Designing a minibinder against a metal-sensitive transcriptional regulator from Vagococcus

The surface our binder covers is almost entirely helical: a stretch of nonpolar side chains and a tyrosine, bordered by charged and polar residues. It belongs to a metal-sensitive transcriptional regulator from Vagococcus, and the 85-residue minibinder meets it mainly with its first and third helices.

Here is the target: MQCDQRIMNRMRRAEGQMRGIQKMMLEEKECYDIMIQLSAVRSGIDNIMGIMAAENIKDCYENPVEDEQAQAERLAQAVQMIQKL

And here is the starting design: SLSPTPQAIVDVLDVYAWALETENENIEAAIEALEDIIKAAEKALADNPDGDPDDIAELKLLIKLAKRLLRKLRRKLRRRRRAAQ

In silico complex, binder last:
Amino acid sequence: MQCDQRIMNRMRRAEGQMRGIQKMMLEEKECYDIMIQLSAVRSGIDNIMGIMAAENIKDCYENPVEDEQAQAERLAQAVQMIQKL
Amino acid sequence: SLSPTPQAIVDVLDVYAWALETENENIEAAIEALEDIIKAAEKALADNPDGDPDDIAELKLLIKLAKRLLRKLRRKLRRRRRAAQ
């Protein structure tokens, strides 16, 4: 599955947030303040995963592969991704 | 173009992705949309308990996915409300 540019932009935002957290650690910021920023990164990653899982199922339905057994397995895996969110 | 039930599954995923892509600005509208889809799908099952097994399986998948994603959106809404207090 190819990543959407919007997904990649969200990944870049998460990367920048992690760099900011590293800077906070070097500056010896309070644990509470670092934990707040870590929670924001975690939430952003959860959103990336949710969007990717949704697009994956959509792709299964809109662009099926010709092998019916492979398509069924592909869809089953995509559904499991949603179940584990 | 997809048949009605697979299209409803895609629509559920599009609503969920839309809520995430807009940084939860539309989370309440997305919740309402998923609730409406679930209600309609549950009514369709109740109205046609002896229908085509493939159609019934797809309706059950739709309800299962929509309910899972609805729980995720409701959790996000609760977190947003606590953060605003």

Every structure and every change in binding I describe is computed, and none is measured. Each trial makes substitutions in the best binder so far, which I call the reference, and is compared with it.

Trial 1. I9W with V10Y is likely a large setback. In the reference, these helix 1 residues rest against the target's Y61 and K58, respectively. With aromatics in their place, no reliable bound arrangement emerges, perhaps because the rings need more room than there is. We keep the starting design.

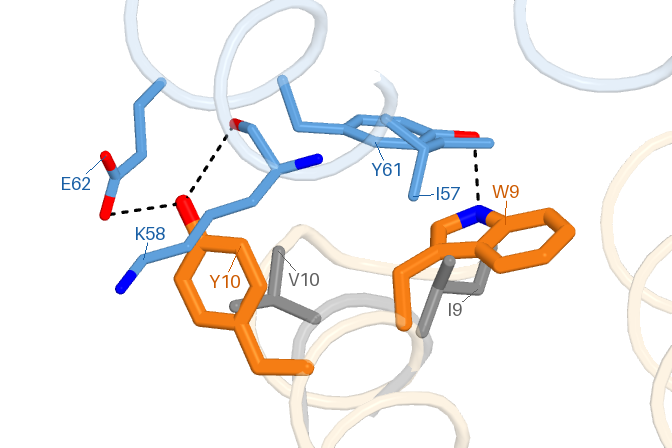
I9W and V10Y near target I57, K58, Y61 and E62, with old side chains gray, new ones orange and target residues blue. The close-ups each come from a single predicted structure, whose polar contacts are dashed; some don't hold up in repeat predictions, and the text doesn't count them.

Trial 2. With E58R present, the binder's hold is predicted to loosen. This helix 3 glutamate has no steady contact with the target, and the arginine variant cannot be placed with confidence, so the contacts don't explain the loss. The reference stands.

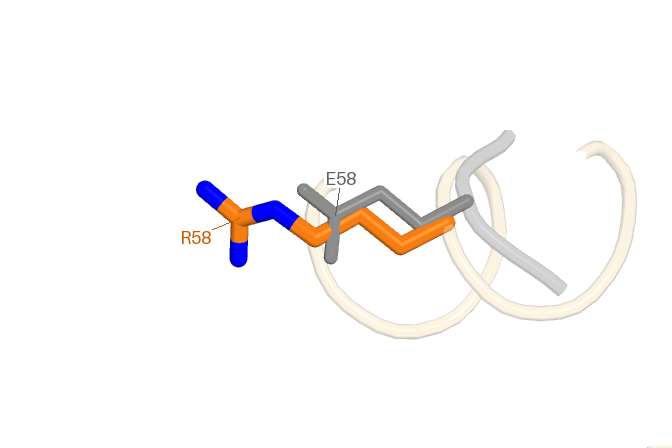
E58R, with no target residue close enough to draw.

Trial 3. Make L2F, and the modelled binder engages the target much less readily. The loop leucine lies against the target's Y61. Phenylalanine could in principle stack on that tyrosine, but the complex becomes uncertain, which may reflect a poor fit for the rigid ring. Leucine stays.

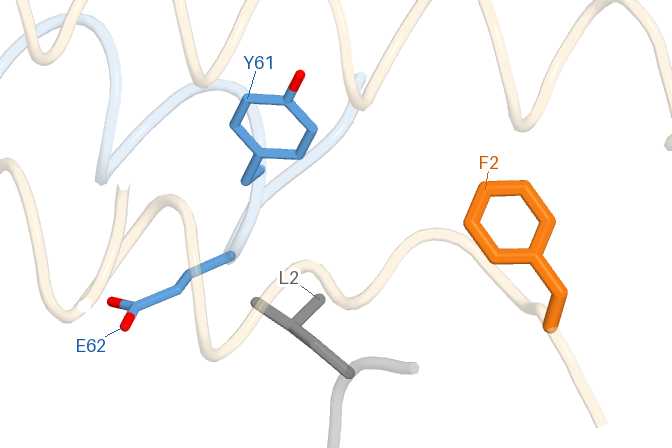
L2F laid onto the earlier pose, beside target Y61 and E62.

Trial 4. Here's my read on L2A with K76R: probably a loss in predicted affinity. Alanine trims the side chain that reaches the target's Y61, while arginine replaces a helix 3 lysine that hydrogen-bonds to the target's N47. The variant finds no convincing position, and either substitution could be responsible. We take neither.

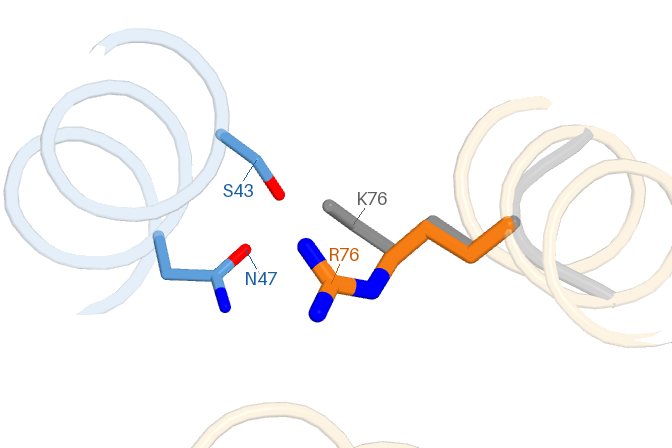
K76R laid onto the earlier pose, near target S43 and N47.

Trial 5. L13V with Y16R is expected to be a major setback. On helix 1, L13 fits against the target's A54 and I57, and Y16 covers its G50. Valine may fall short, and arginine may be a poor substitute for a flat ring over glycine, but there is no trustworthy complex to confirm either idea. Both are dropped.

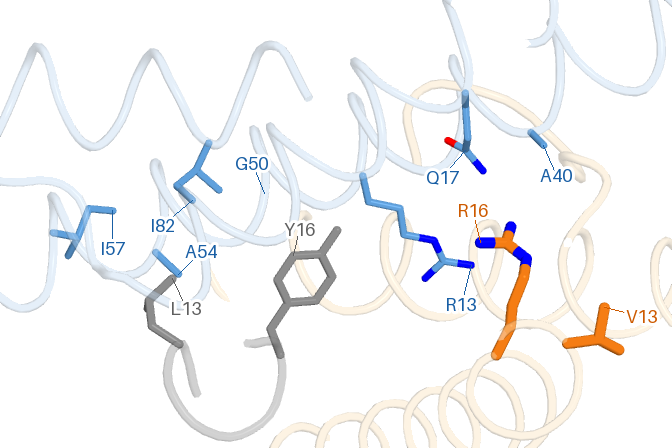
L13V and Y16R laid onto the earlier pose, with target residues including G50, A54, I57 and I82.

Trial 6. With K64Q in place, the predicted hold stays about the same. Lysine and glutamine alike only graze the target's Q83 from helix 3, so the charge here seems to matter little. We stay with lysine.

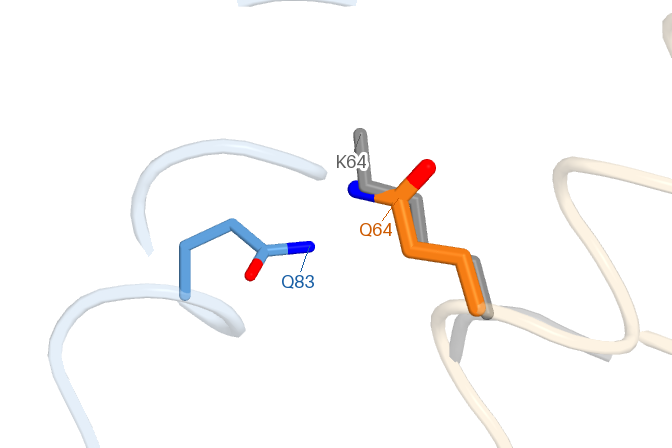
K64Q beside target Q83.

Trial 7. Swap in L65M, and the binder is predicted to bind less readily. This helix 3 leucine sits against the target's I82. Methionine is also nonpolar, yet it leaves the docking in doubt; its longer chain may fit less well. The reference is unchanged.

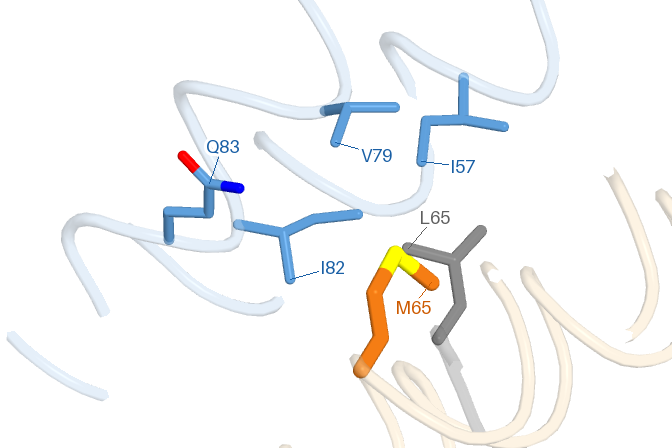
L65M among target I57, V79, I82 and Q83.

Trial 8. My read on L13W with L20F: probably a large loss in computed affinity. Binder L13 meets the target's A54 and I57, while L20 nestles against its N47, G50 and I51 and makes a backbone hydrogen bond to its R10. Enlarging both plausibly crowds helix 1 off the surface, and no clear binding mode remains. We keep both leucines.

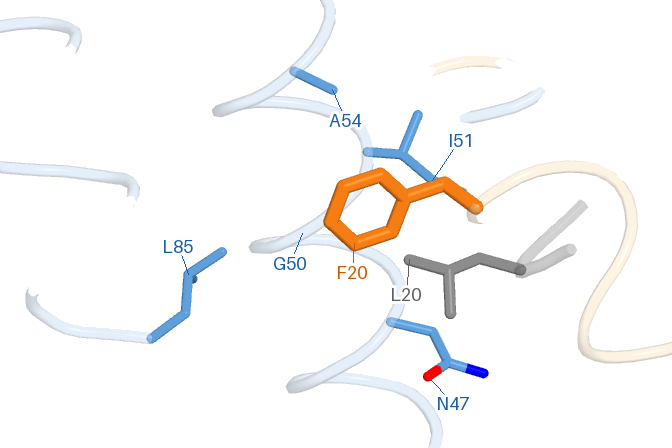
L20F laid onto the earlier pose, near target N47, G50, I51, A54 and L85.

Trial 9. E21R with E23R is likely a setback. On helix 1, E21 forms a salt bridge with the target's R6, and E23 with its R10 and R13. Although E21 also lies near the target's like-charged E55, reversing both charges presumably brings more repulsion than it relieves. The variant has no dependable placement, and we set it aside.

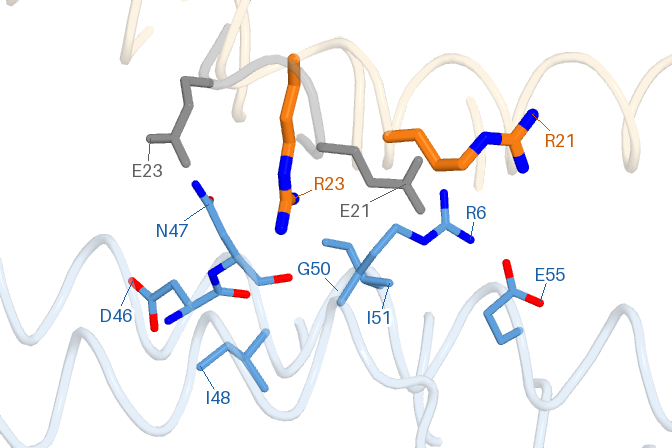
E21R and E23R laid onto the earlier pose, with target residues including R6, N47, I51 and E55.

Trial 10. Given L13Q, the binder's hold is expected to loosen sharply. A polar amide replaces the leucine facing the target's A54 and I57, whose side chains offer it no hydrogen bond. That mismatch may be why the complex is left unresolved. Leucine remains.

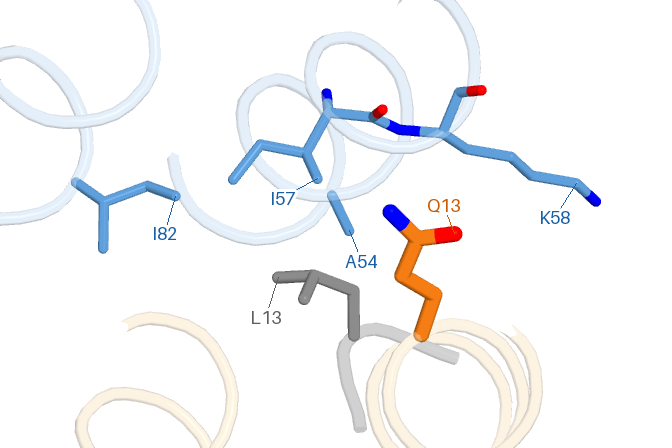
L13Q near target A54, I57, K58 and I82.

Trial 11. Introduce L13W alone, and the modelled binder binds less readily. Tryptophan keeps the position hydrophobic but is probably too bulky against the target's A54 and I57, and its contacts cannot be assigned reliably. The loss is milder than in trial 8, suggesting that L20F adds harm there. The reference holds.

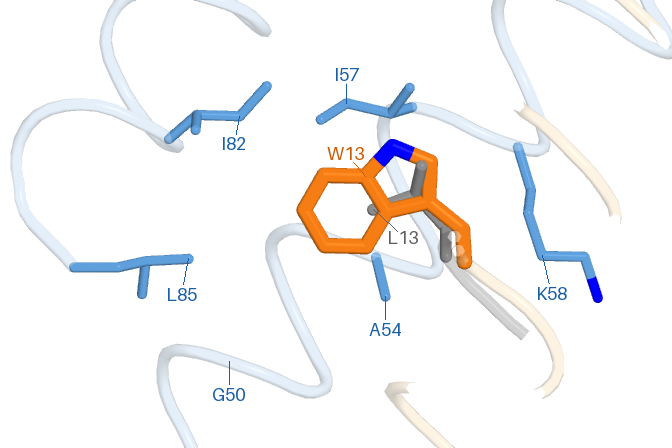
L13W among target G50, A54, I57, K58, I82 and L85.

Trial 12. Here's my read on N24D: probably a gain in predicted affinity. Neither side chain at this helix 1 position touches the target steadily, though elsewhere binder L65 picks up the target's I57. The negative charge may suit the target's arginines, but direct contacts don't explain the gain. This becomes the reference.

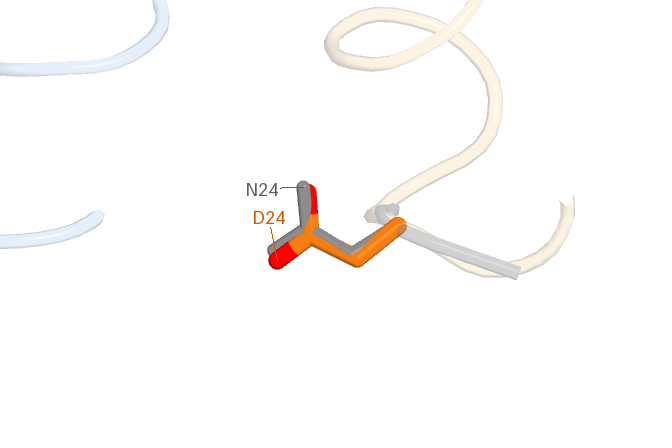
N24D, with no target residue near enough to be shown.

Trial 13. L61I with L65Q is likely an improvement. On helix 3, isoleucine keeps leucine's contact with the target's V79 and adds its Q83. Glutamine gives up the target's I57, but stays against I82 and hydrogen-bonds to that residue's backbone. Elsewhere, binder Y16 gains target I82 and binder E58 gains target L75, while binder E23 loses its salt bridges and L69 its contact with target I82. The interface seems to resettle, and I can't credit either substitution alone. Both go forward.

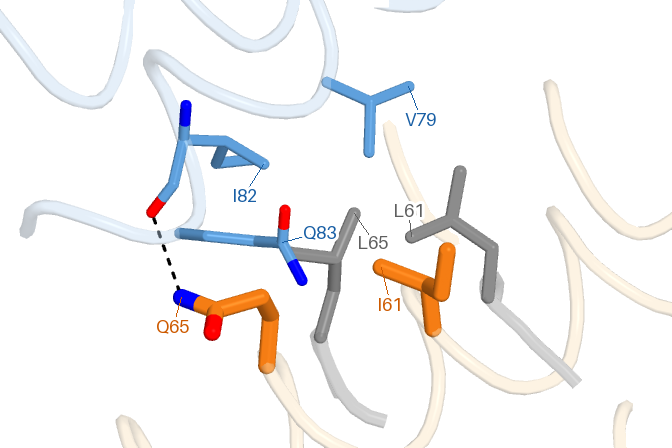
L65Q and L61I near target V79, I82 and Q83, with the old binder laid onto the new pose.

Trial 14. Provided D55F is present, the hold is predicted to tighten. This helix 3 aspartate only brushes the target's Y61, whereas phenylalanine packs against it, plausibly burying more of the ring. We adopt it.

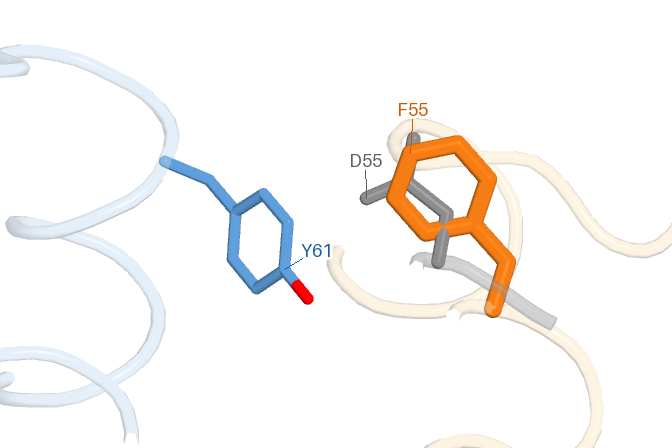
D55F beside target Y61.

Trial 15. Make L20D, and the binder is expected to bind far less readily. Leucine covers the target's N47, G50 and I51, and a carboxylate there would presumably shed water with little in return. No credible complex forms in the prediction, so leucine stays.

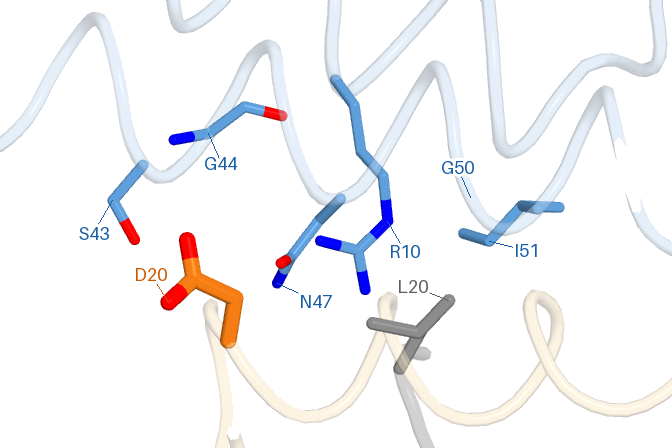
L20D laid onto the earlier pose, with target residues including R10, N47, G50 and I51.

Trial 16. My read on P6W with D24Y: probably a large loss in computed affinity. On helix 1, P6 leans on the target's Y61, and in the current reference D24 forms salt bridges with the target's R10 and R13. Tryptophan may crowd one end of the helix while tyrosine removes the charge at the other. The binder's position becomes uncertain, and we keep neither.

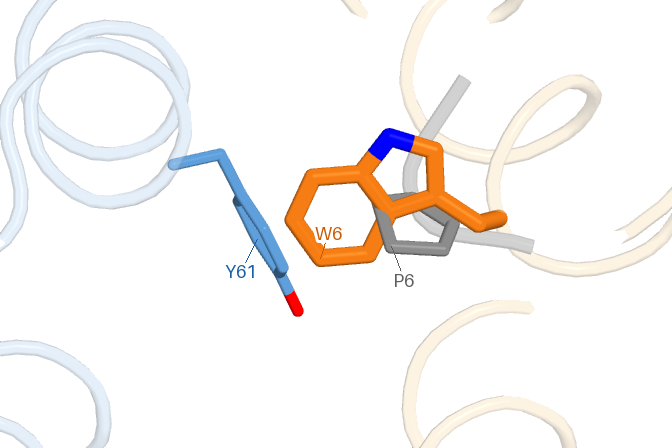
P6W laid onto the earlier pose, beside target Y61.

Trial 17. F55D with E58R is likely an improvement. The restored aspartate now both touches the target's Y61 and hydrogen-bonds to it. Arginine keeps the hydrogen bond that binder E58 makes to that tyrosine, and also lies along the target's L75 and V79. Both substitutions are carried forward. Notice that this design differs from that of trial 13 only by E58R, the substitution that fares worse in trial 2. Its value evidently depends on the rest of the binder, perhaps on how helix 3 is seated.

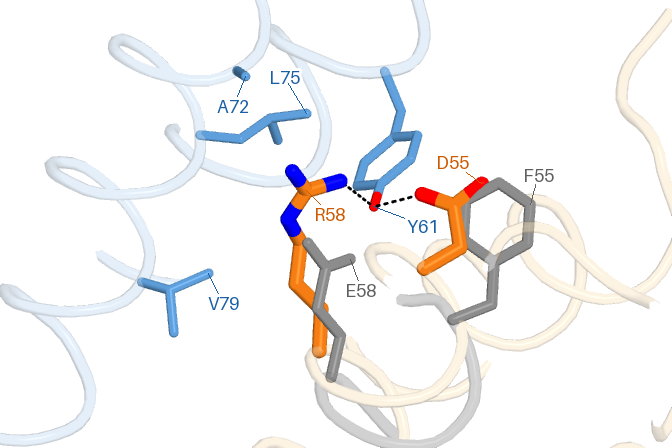
E58R and F55D near target Y61, A72, L75 and V79.

The best design overall is the one from trial 17, which carries N24D, E58R, L61I and L65Q. It is predicted to bind far better than the start, with a confidently modelled interface.

Its sequence is: SLSPTPQAIVDVLDVYAWALETEDENIEAAIEALEDIIKAAEKALADNPDGDPDDIARLKILIKQAKRLLRKLRRKLRRRRRAAQ

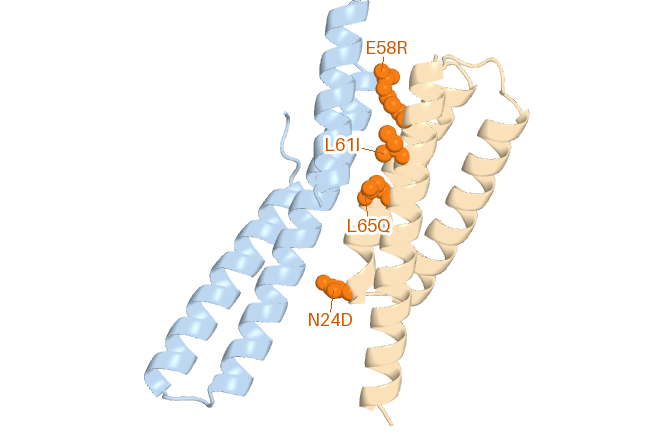
The whole final complex, with the target pale blue, the binder pale orange and side chains that differ from the start as orange spheres.

So what does this target want? On helix 1, the predictions favor moderately sized nonpolar side chains: P6 and I9 against the target's Y61, V10 against its K58, L13 against its A54 and I57, and L20 over its N47, G50 and I51. Binder Y16 adds a ring across target G50 and I82. Around these they favor acids, with D14 facing the target's K58, E21 facing its R6, and aspartate at binder position 24, although that residue's salt bridges appear in only some models.

On helix 3, they favor I61 and Q65 together against the target's V79, I82 and Q83. With those and D24 in place, they favor R58 reaching the target's Y61, L75 and V79, and binder D55 can then hydrogen-bond to the same tyrosine.

They argue against a polar or oversized residue at binder position 13, an acid at 20, phenylalanine at 2 and methionine at 65. From paired substitutions, and so with less certainty about any one position, they also discourage adding large aromatics along helix 1 or turning its acids into arginines opposite the target's own.